A binder for this site has to cover a greasy patch on a helix while accommodating the charges around it. Leucines, a valine and alanines lie among a glutamate and lysines, and burying those charged groups without a partner is costly. The target was a type II toxin-antitoxin system HicB family antitoxin from Nitrososphaera sp., and the binder was a 120-residue nanobody. All structures and outcomes here were computed, not measured.

Target sequence: MPVKVGKKTYTARVHHDKKEKYAYSGKCVELPAAITAGRTMDELKKNMKEAIQLVLKATKDVPSKPQLA

Starting nanobody: QVQLQESGGGLVQPGGSLRLSCAASGSSSILPYMGWYRQDPGKGRELVALINKYGRTLYAGSVKGRFTISRDNAKNTVYLEMSSLKPEDTAVYYCNAADGFDPEDSTEFWGQGTQVTVSS

Predicted starting complex, target first:
Amino acid sequence: MPVKVGKKTYTARVHHDKKEKYAYSGKCVELPAAITAGRTMDELKKNMKEAIQLVLKATKDVPSKPQLA
Amino acid sequence: QVQLQESGGGLVQPGGSLRLSCAASGSSSILPYMGWYRQDPGKGRELVALINKYGRTLYAGSVKGRFTISRDNAKNTVYLEMSSLKPEDTAVYYCNAADGFDPEDSTEFWGQGTQVTVSS
Repeated sequence: MPVKVGKKTYTARVHHDKKEKYAYSGKCVELPAAITAGRTMDELKKNMKEAIQLVLKATKDVPSKPQLA
Repeated sequence: QVQLQESGGGLVQPGGSLRLSCAASGSSSILPYMGWYRQDPGKGRELVALINKYGRTLYAGSVKGRFTISRDNAKNTVYLEMSSLKPEDTAVYYCNAADGFDPEDSTEFWGQGTQVTVSS
């Protein structure tokens, strides 16, 4: 499942278990920390976009540490 | 302009607990992201926990199950409940915020840092 965030498209690997309330689960291939679920495919795609955005925010360049303490 | 003020750091024994707070001022909007990073002397900053304005969270693996991030959107304030503290949790903890959801469209803001020391 392609998921566009900003200018990039990410790949979500989807699993469907129709016995679960959140029947659709997904994990981003490029960002393995982005894992979520949804009741529908549309809800999963929305939740995956949010999860990817969160991981991208978490990994955005932080200020370089000072070279000294 | 957004300004961040941390509080709640200090000295605690191993196994102890602390609660960090960070209040944002200078924004009329609920900030899309707030979170906590930490830095050991001589190392880079590392993520501790992050929360978006809808309540979705992300934790570093080293703190998952021990730390809880939360926020109060009405106060633009983020909290970090720290429990089962270990000596390796000793660091300067920095509050962080971002004013956009997409990496291309956001500005990052940082607090001054608060020292957390876990020692006997």

Numbering runs sequentially along each chain, without an antibody scheme. In the starting model, binder Y33, L47, L50 and L58 covered the helix around target L54, K57 and A58. Binder R56 paired with target E50, and binder E108 with target K57.

Trial 1 made A98V and F101I in CDR3, where A98 rested against target K57 and F101 grazed target Q53. Under these mutations, predicted binding was far worse, and the start remained the parent sequence. The variant could not be placed reliably. A branched valine may have crowded the lysine, but neither mutation was tested alone.

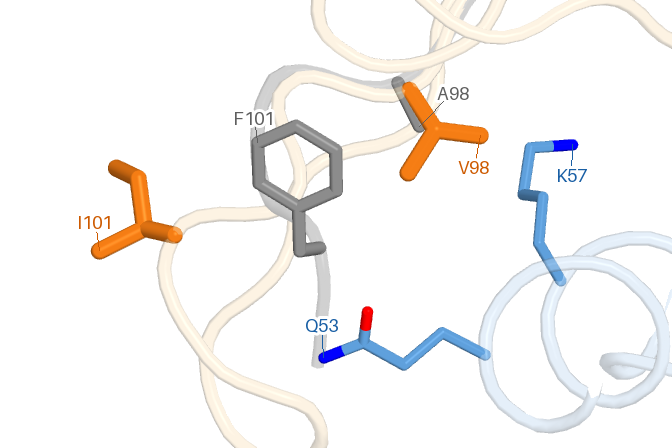
A98V and F101I near target Q53 and K57, overlaid on the parent's pose, with old side chains gray, new ones orange and target residues blue. In every panel, a dashed line is a polar contact in that particular model; some don't hold up in repeat predictions, and the text doesn't count them.

Trial 2 combined L58Y in CDR2 with F101E. L58 had lain against target L54 and V55, while F101 only brushed target Q53. The variant's modelled grip was tighter than before, and it became the parent sequence. Y58 kept the leucine's contacts and added target A58, while E101 stayed peripheral. Elsewhere, binder A98 and E108 stopped packing against target K57, and binder D102 lost its hydrogen bond to target Q53. Broader coverage by the ring may have helped, as may an added acid near a lysine-rich surface.

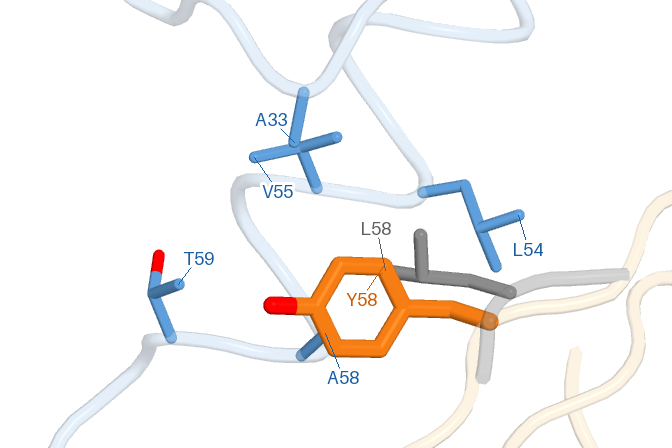
L58Y beside target L54, V55 and A58.

Trial 3 made Y58L and E101Y, replacing the ring over target L54, V55 and A58 and the glutamate near target Q53. The predicted outcome was a greatly destabilized complex, so both were dropped. No dependable pose emerged. This variant differed from the start only by tyrosine for phenylalanine at 101, suggesting that the position mattered more than its slight contact would explain.

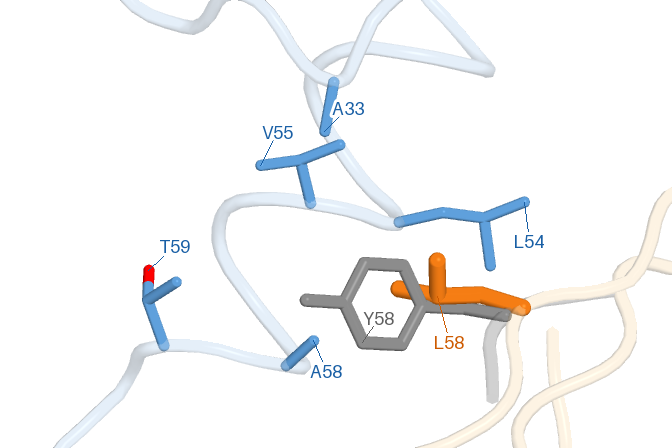
Y58L with target L54, V55 and A58.

Trial 4 introduced Y33F in CDR1, N52D in CDR2 and E108D in CDR3. Y33 had covered target Q53, L54 and K57, N52 had skimmed target E50 and L54, and E108 had formed salt bridges with target K57 and K60. The variant was predicted to be a better binder than the parent sequence, and all three mutations were carried forward. Each new residue kept its predecessor's contacts. Binder A98, D102 and E104 regained contacts with target K57, Q53 and K7, respectively, while binder R56, Y58 and P103 lost theirs with target T36, V55 and K60. That trade does not clearly explain the gain or single out a mutation.

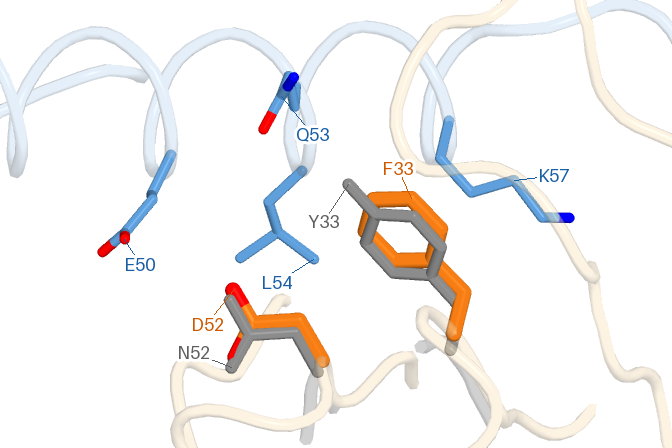
Y33F and N52D beside target E50, Q53, L54 and K57.

Trial 5 tried F33W and Y58V. F33 had sat against target Q53, L54 and K57, and Y58 against target L54 and A58. Per the model, the pair probably lowered affinity sharply, and the parent sequence stood. With no trustworthy pose to inspect, I can only suggest that tryptophan was too bulky or valine too short to cover the helix.

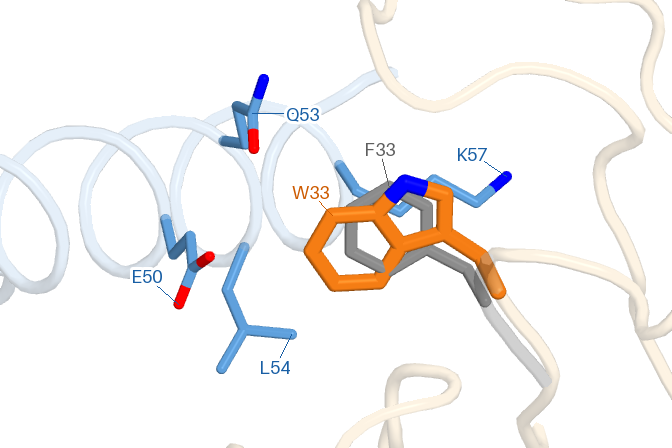
F33W near target E50, Q53, L54 and K57.

Trial 6 made F33V, A98Q and D108Y. All three old residues had contacted target K57, with F33 also on target Q53 and L54, and D108 also paired with target K60. With these mutations, computed binding was far worse, and they were discarded. The nanobody adopted a different pose, with V33 on target A58, Q98 just reaching target T59, and Y108 on target P32 and A33. Changing so much around one lysine plausibly removed what held the original orientation.

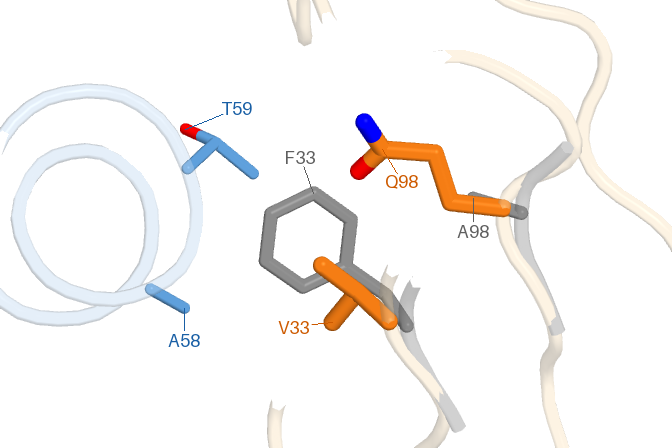
F33V and A98Q near target A58 and T59, with the old binder overlaid on the new pose.

Trial 7 combined F33R with the CDR2 mutations L50W and R56K. F33 and L50 had shared target L54 and K57, while R56 had lain along target A51 and L54 and paired with target E50. The variant's predicted grip was far looser than before, and it was not kept. It had no well-defined placement. Arginine at 33 could have repelled target K57, tryptophan could have overfilled the center, and lysine keeps arginine's charge without its spread of hydrogen-bond donors.

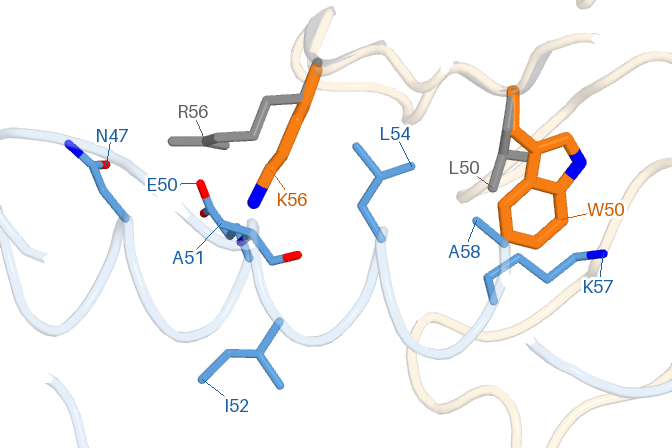
R56K and L50W overlaid on the parent's pose, near target E50, A51, L54, K57 and A58.

Trial 8 paired R56S with N96Y in CDR3. R56 had supplied the salt bridge to target E50, and N96 a hydrogen bond to target K57. The modelled outcome was a less stable complex, leaving the parent sequence in place. S56 scarcely reached target L54. Y96 leaned on target K57 and hydrogen-bonded to target K60. Target K57 also gained a hydrogen bond from binder S106 but lost its polar links to binder Y37 and D108, and binder P103 left target L56. The new contacts apparently did not repay these losses and that of the arginine.

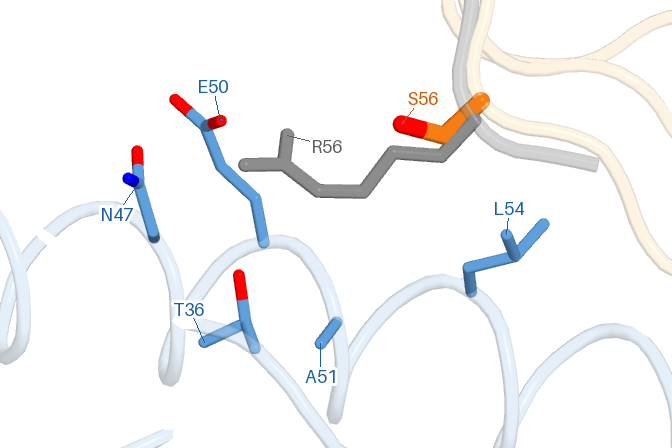
R56S beside target T36, N47, E50, A51 and L54.

Trial 9 made R56S, N96I and D108N, altering the partner of target E50 and two polar partners of target K57. This variant was computed to be a far worse binder than the parent sequence and was set aside. Its pose was too uncertain to read. Removing charged partners at both ends of the helical patch is a likely cause, though the isoleucine may have contributed.

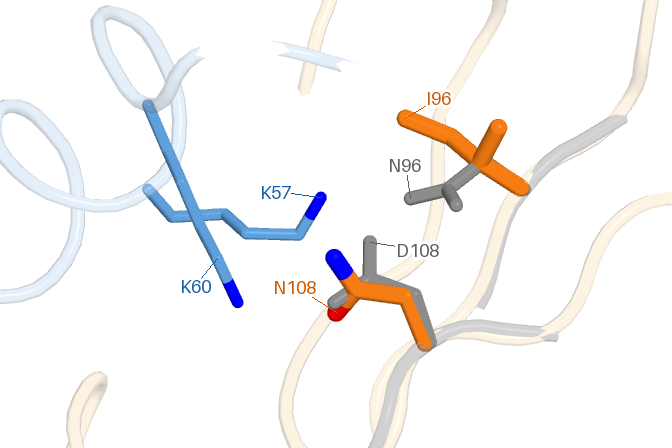
D108N and N96I overlaid on the parent's pose, near target K57 and K60.

Trial 10 brought together F33Y, Y58F and the CDR3 mutation P103F. F33 and Y58 had flanked target L54, and P103 had touched target L56. According to the model, affinity probably fell steeply, so none was retained. Yet Y33 hydrogen-bonded to target Q53, F58 covered target A33, L54, V55 and A58, and F103 reached target L56, K57 and K60. Binder Y37 lost its hydrogen bond to target K57, and binder D108 its salt bridge to target K60. The contacts hardly explain so large a drop, although losing proline may have loosened the loop.

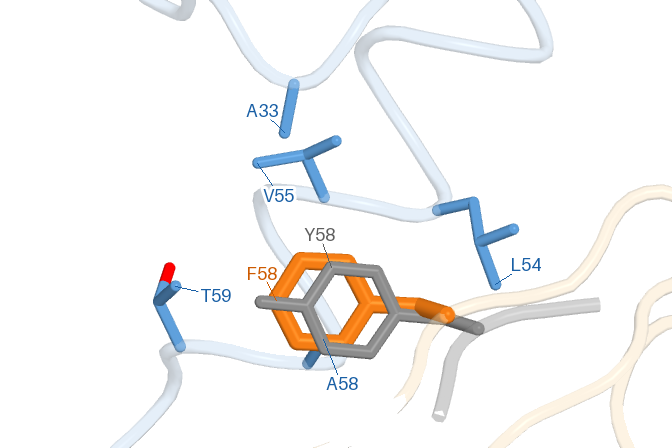
Y58F against target A33, L54, V55 and A58.

Trial 11 made S106V and D108Y in CDR3. S106 had lightly touched target K60, and D108 had bridged target K57 and K60. Under this pair, predicted binding was far worse, and the parent sequence was unchanged. The model settled on no convincing arrangement. A bulky, neutral tyrosine was presumably a poor substitute for a carboxylate between two lysines, although the valine's effect was not separated.

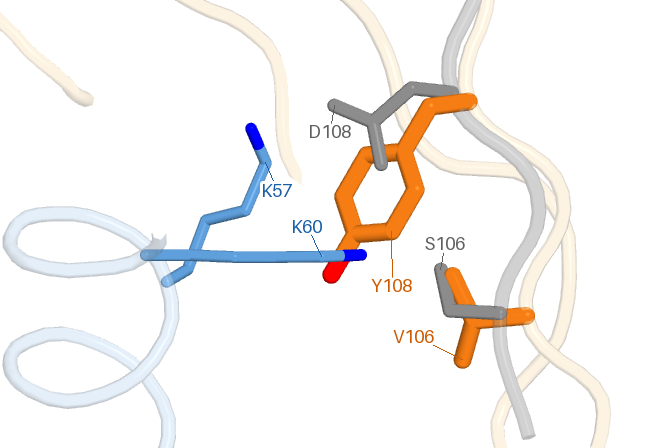
D108Y and S106V overlaid on the parent's pose, beside target K57 and K60.

Trial 12 combined L50W with E104Y in CDR3. L50 had nestled against target L54, K57 and A58, while E104 had touched target G6 and K7 and hydrogen-bonded to the latter's backbone. The variant's computed hold was far looser than before, and it was dropped. Both variants carrying W50 lacked a reliable pose, which fits limited room at that position without proving it.

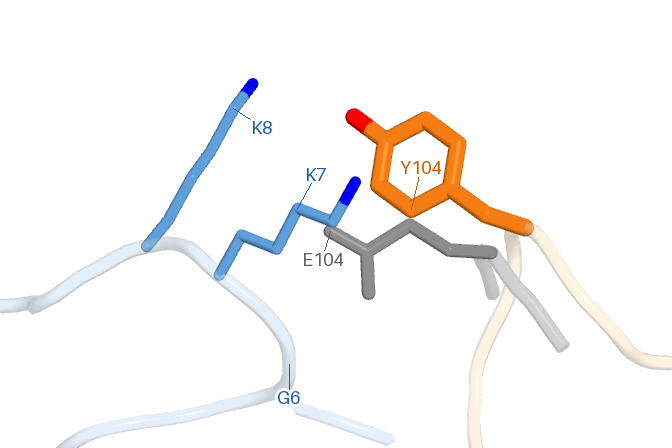
E104Y overlaid on the parent's pose, next to target G6, K7 and K8.

Trial 13 made F33Y, Y58K and D108N. The two rings had covered the helix around target L54, and D108 had paired with target K57 and K60. The predicted result was a strongly destabilized complex, so the parent sequence stayed. No contacts could be assigned with confidence. Lysine on a nonpolar patch and the loss of an acid would both be expected to suit this surface poorly.

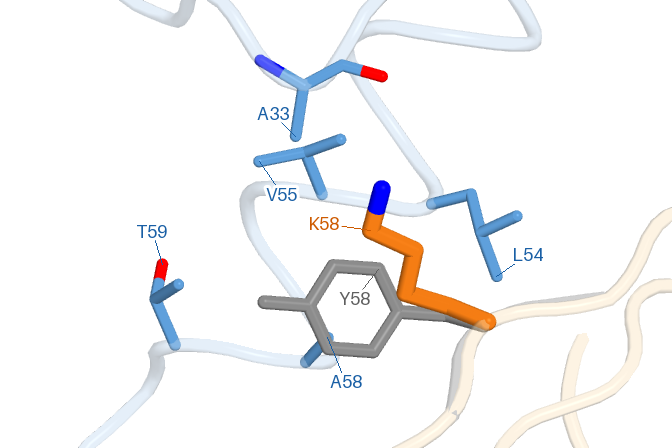
Y58K overlaid on the parent's pose, near target L54, V55 and A58.

Trial 14 introduced Y54N in CDR2 along with N96L. Binder Y54 had rested on target E50, and N96 had hydrogen-bonded to target K57. The variant was a better predicted binder than the parent sequence and replaced it. N54 hydrogen-bonded to target E50, whereas L96 made only glancing contact with target K57. Binder R56 recovered its hydrogen bond to target T36, and binder Y58 its contact with target V55. Links from binder Y37 and A98 to target K57, and from binder D108 to target K60, disappeared. An amide may have suited the glutamate better than a ring did, but the credit belongs to the pair.

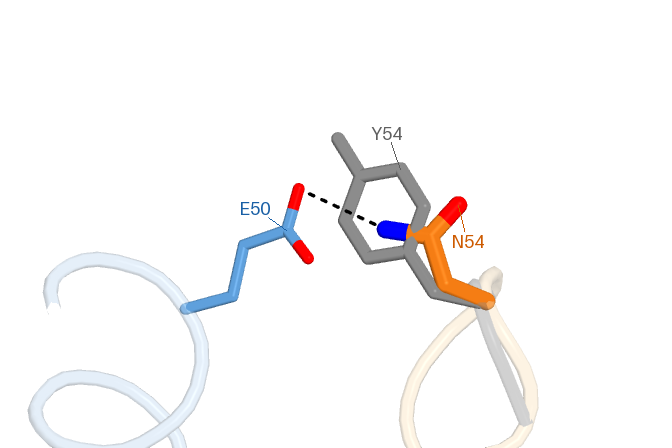
Y54N beside target E50.

Trial 15 made R56W, E101Y and D102M. R56 had hydrogen-bonded to target T36 and the backbone of target N47, besides pairing with target E50. In CDR3, E101 had grazed target Q53, while D102 had hydrogen-bonded to it and touched target G6. Per the model, these mutations probably cut affinity severely, and they were rejected. No credible pose remained, perhaps because three largely nonpolar side chains could not replace the polar interactions.

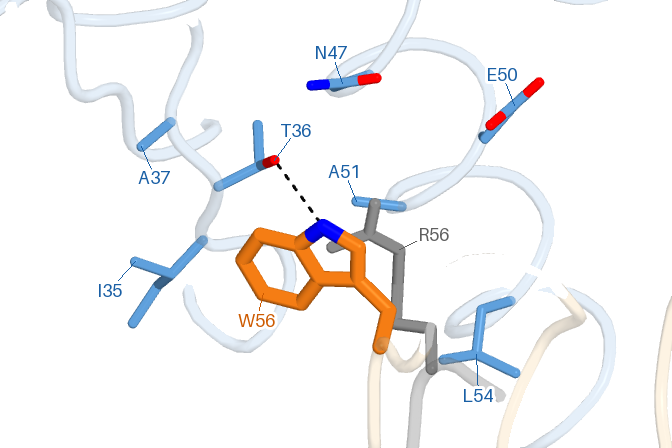
R56W among target T36, N47, E50, A51 and L54.

Trial 16 tested R56P and E101D, changing the arginine that linked target T36, N47 and E50 and the glutamate at the edge of target Q53. Under these mutations, modelled binding was far worse, and the parent sequence was retained. P56 only brushed target L54. D101 lay against target Q53 with a backbone hydrogen bond, and binder P103 gained one to target K60, but binder D102 lost its bond to target Q53. Losing the arginine's network was the likeliest cost, and proline may also have strained CDR2.

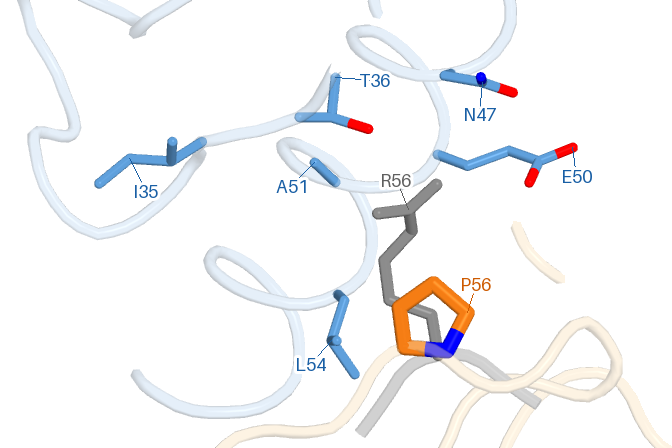
R56P near target T36, N47, E50, A51 and L54.

The best design was the one from trial 14, carrying Y33F, N52D, Y54N, L58Y, N96L, F101E and E108D. It was predicted to bind far better than the start, with moderate confidence in its interface.

Final nanobody: QVQLQESGGGLVQPGGSLRLSCAASGSSSILPFMGWYRQDPGKGRELVALIDKNGRTYYAGSVKGRFTISRDNAKNTVYLEMSSLKPEDTAVYYCLAADGEDPEDSTDFWGQGTQVTVSS

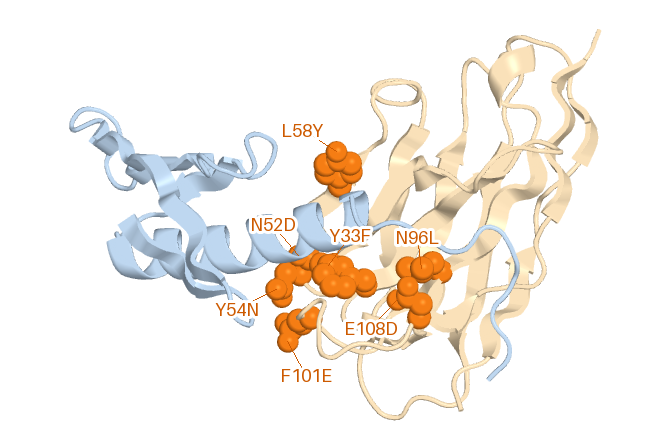
The whole final complex, with the target pale blue, the binder pale orange and side chains that differ from the start as orange spheres.

Overall, the predictions favored a closely fitted nonpolar center with polar partners around it. Binder F33, L50 and Y58 covered the helix around target L54 and A58, supported by framework L47, while binder P103 met target L56 and framework Y37, R45 and W110 gathered on target V62. Around that center, the preferred design had arginine at binder 56 and a small amide at 54 for target E50, aspartate at 102 for target Q53, an acid at 108 for target K57, and glutamate at the peripheral position 101.

The predictions disfavored every variant that replaced binder R56, removed the charge at 108, put tryptophan at 33 or 50, or gave up Y58. Since mutations always came in groups, these are patterns across variants, and each would need a single mutation to confirm it.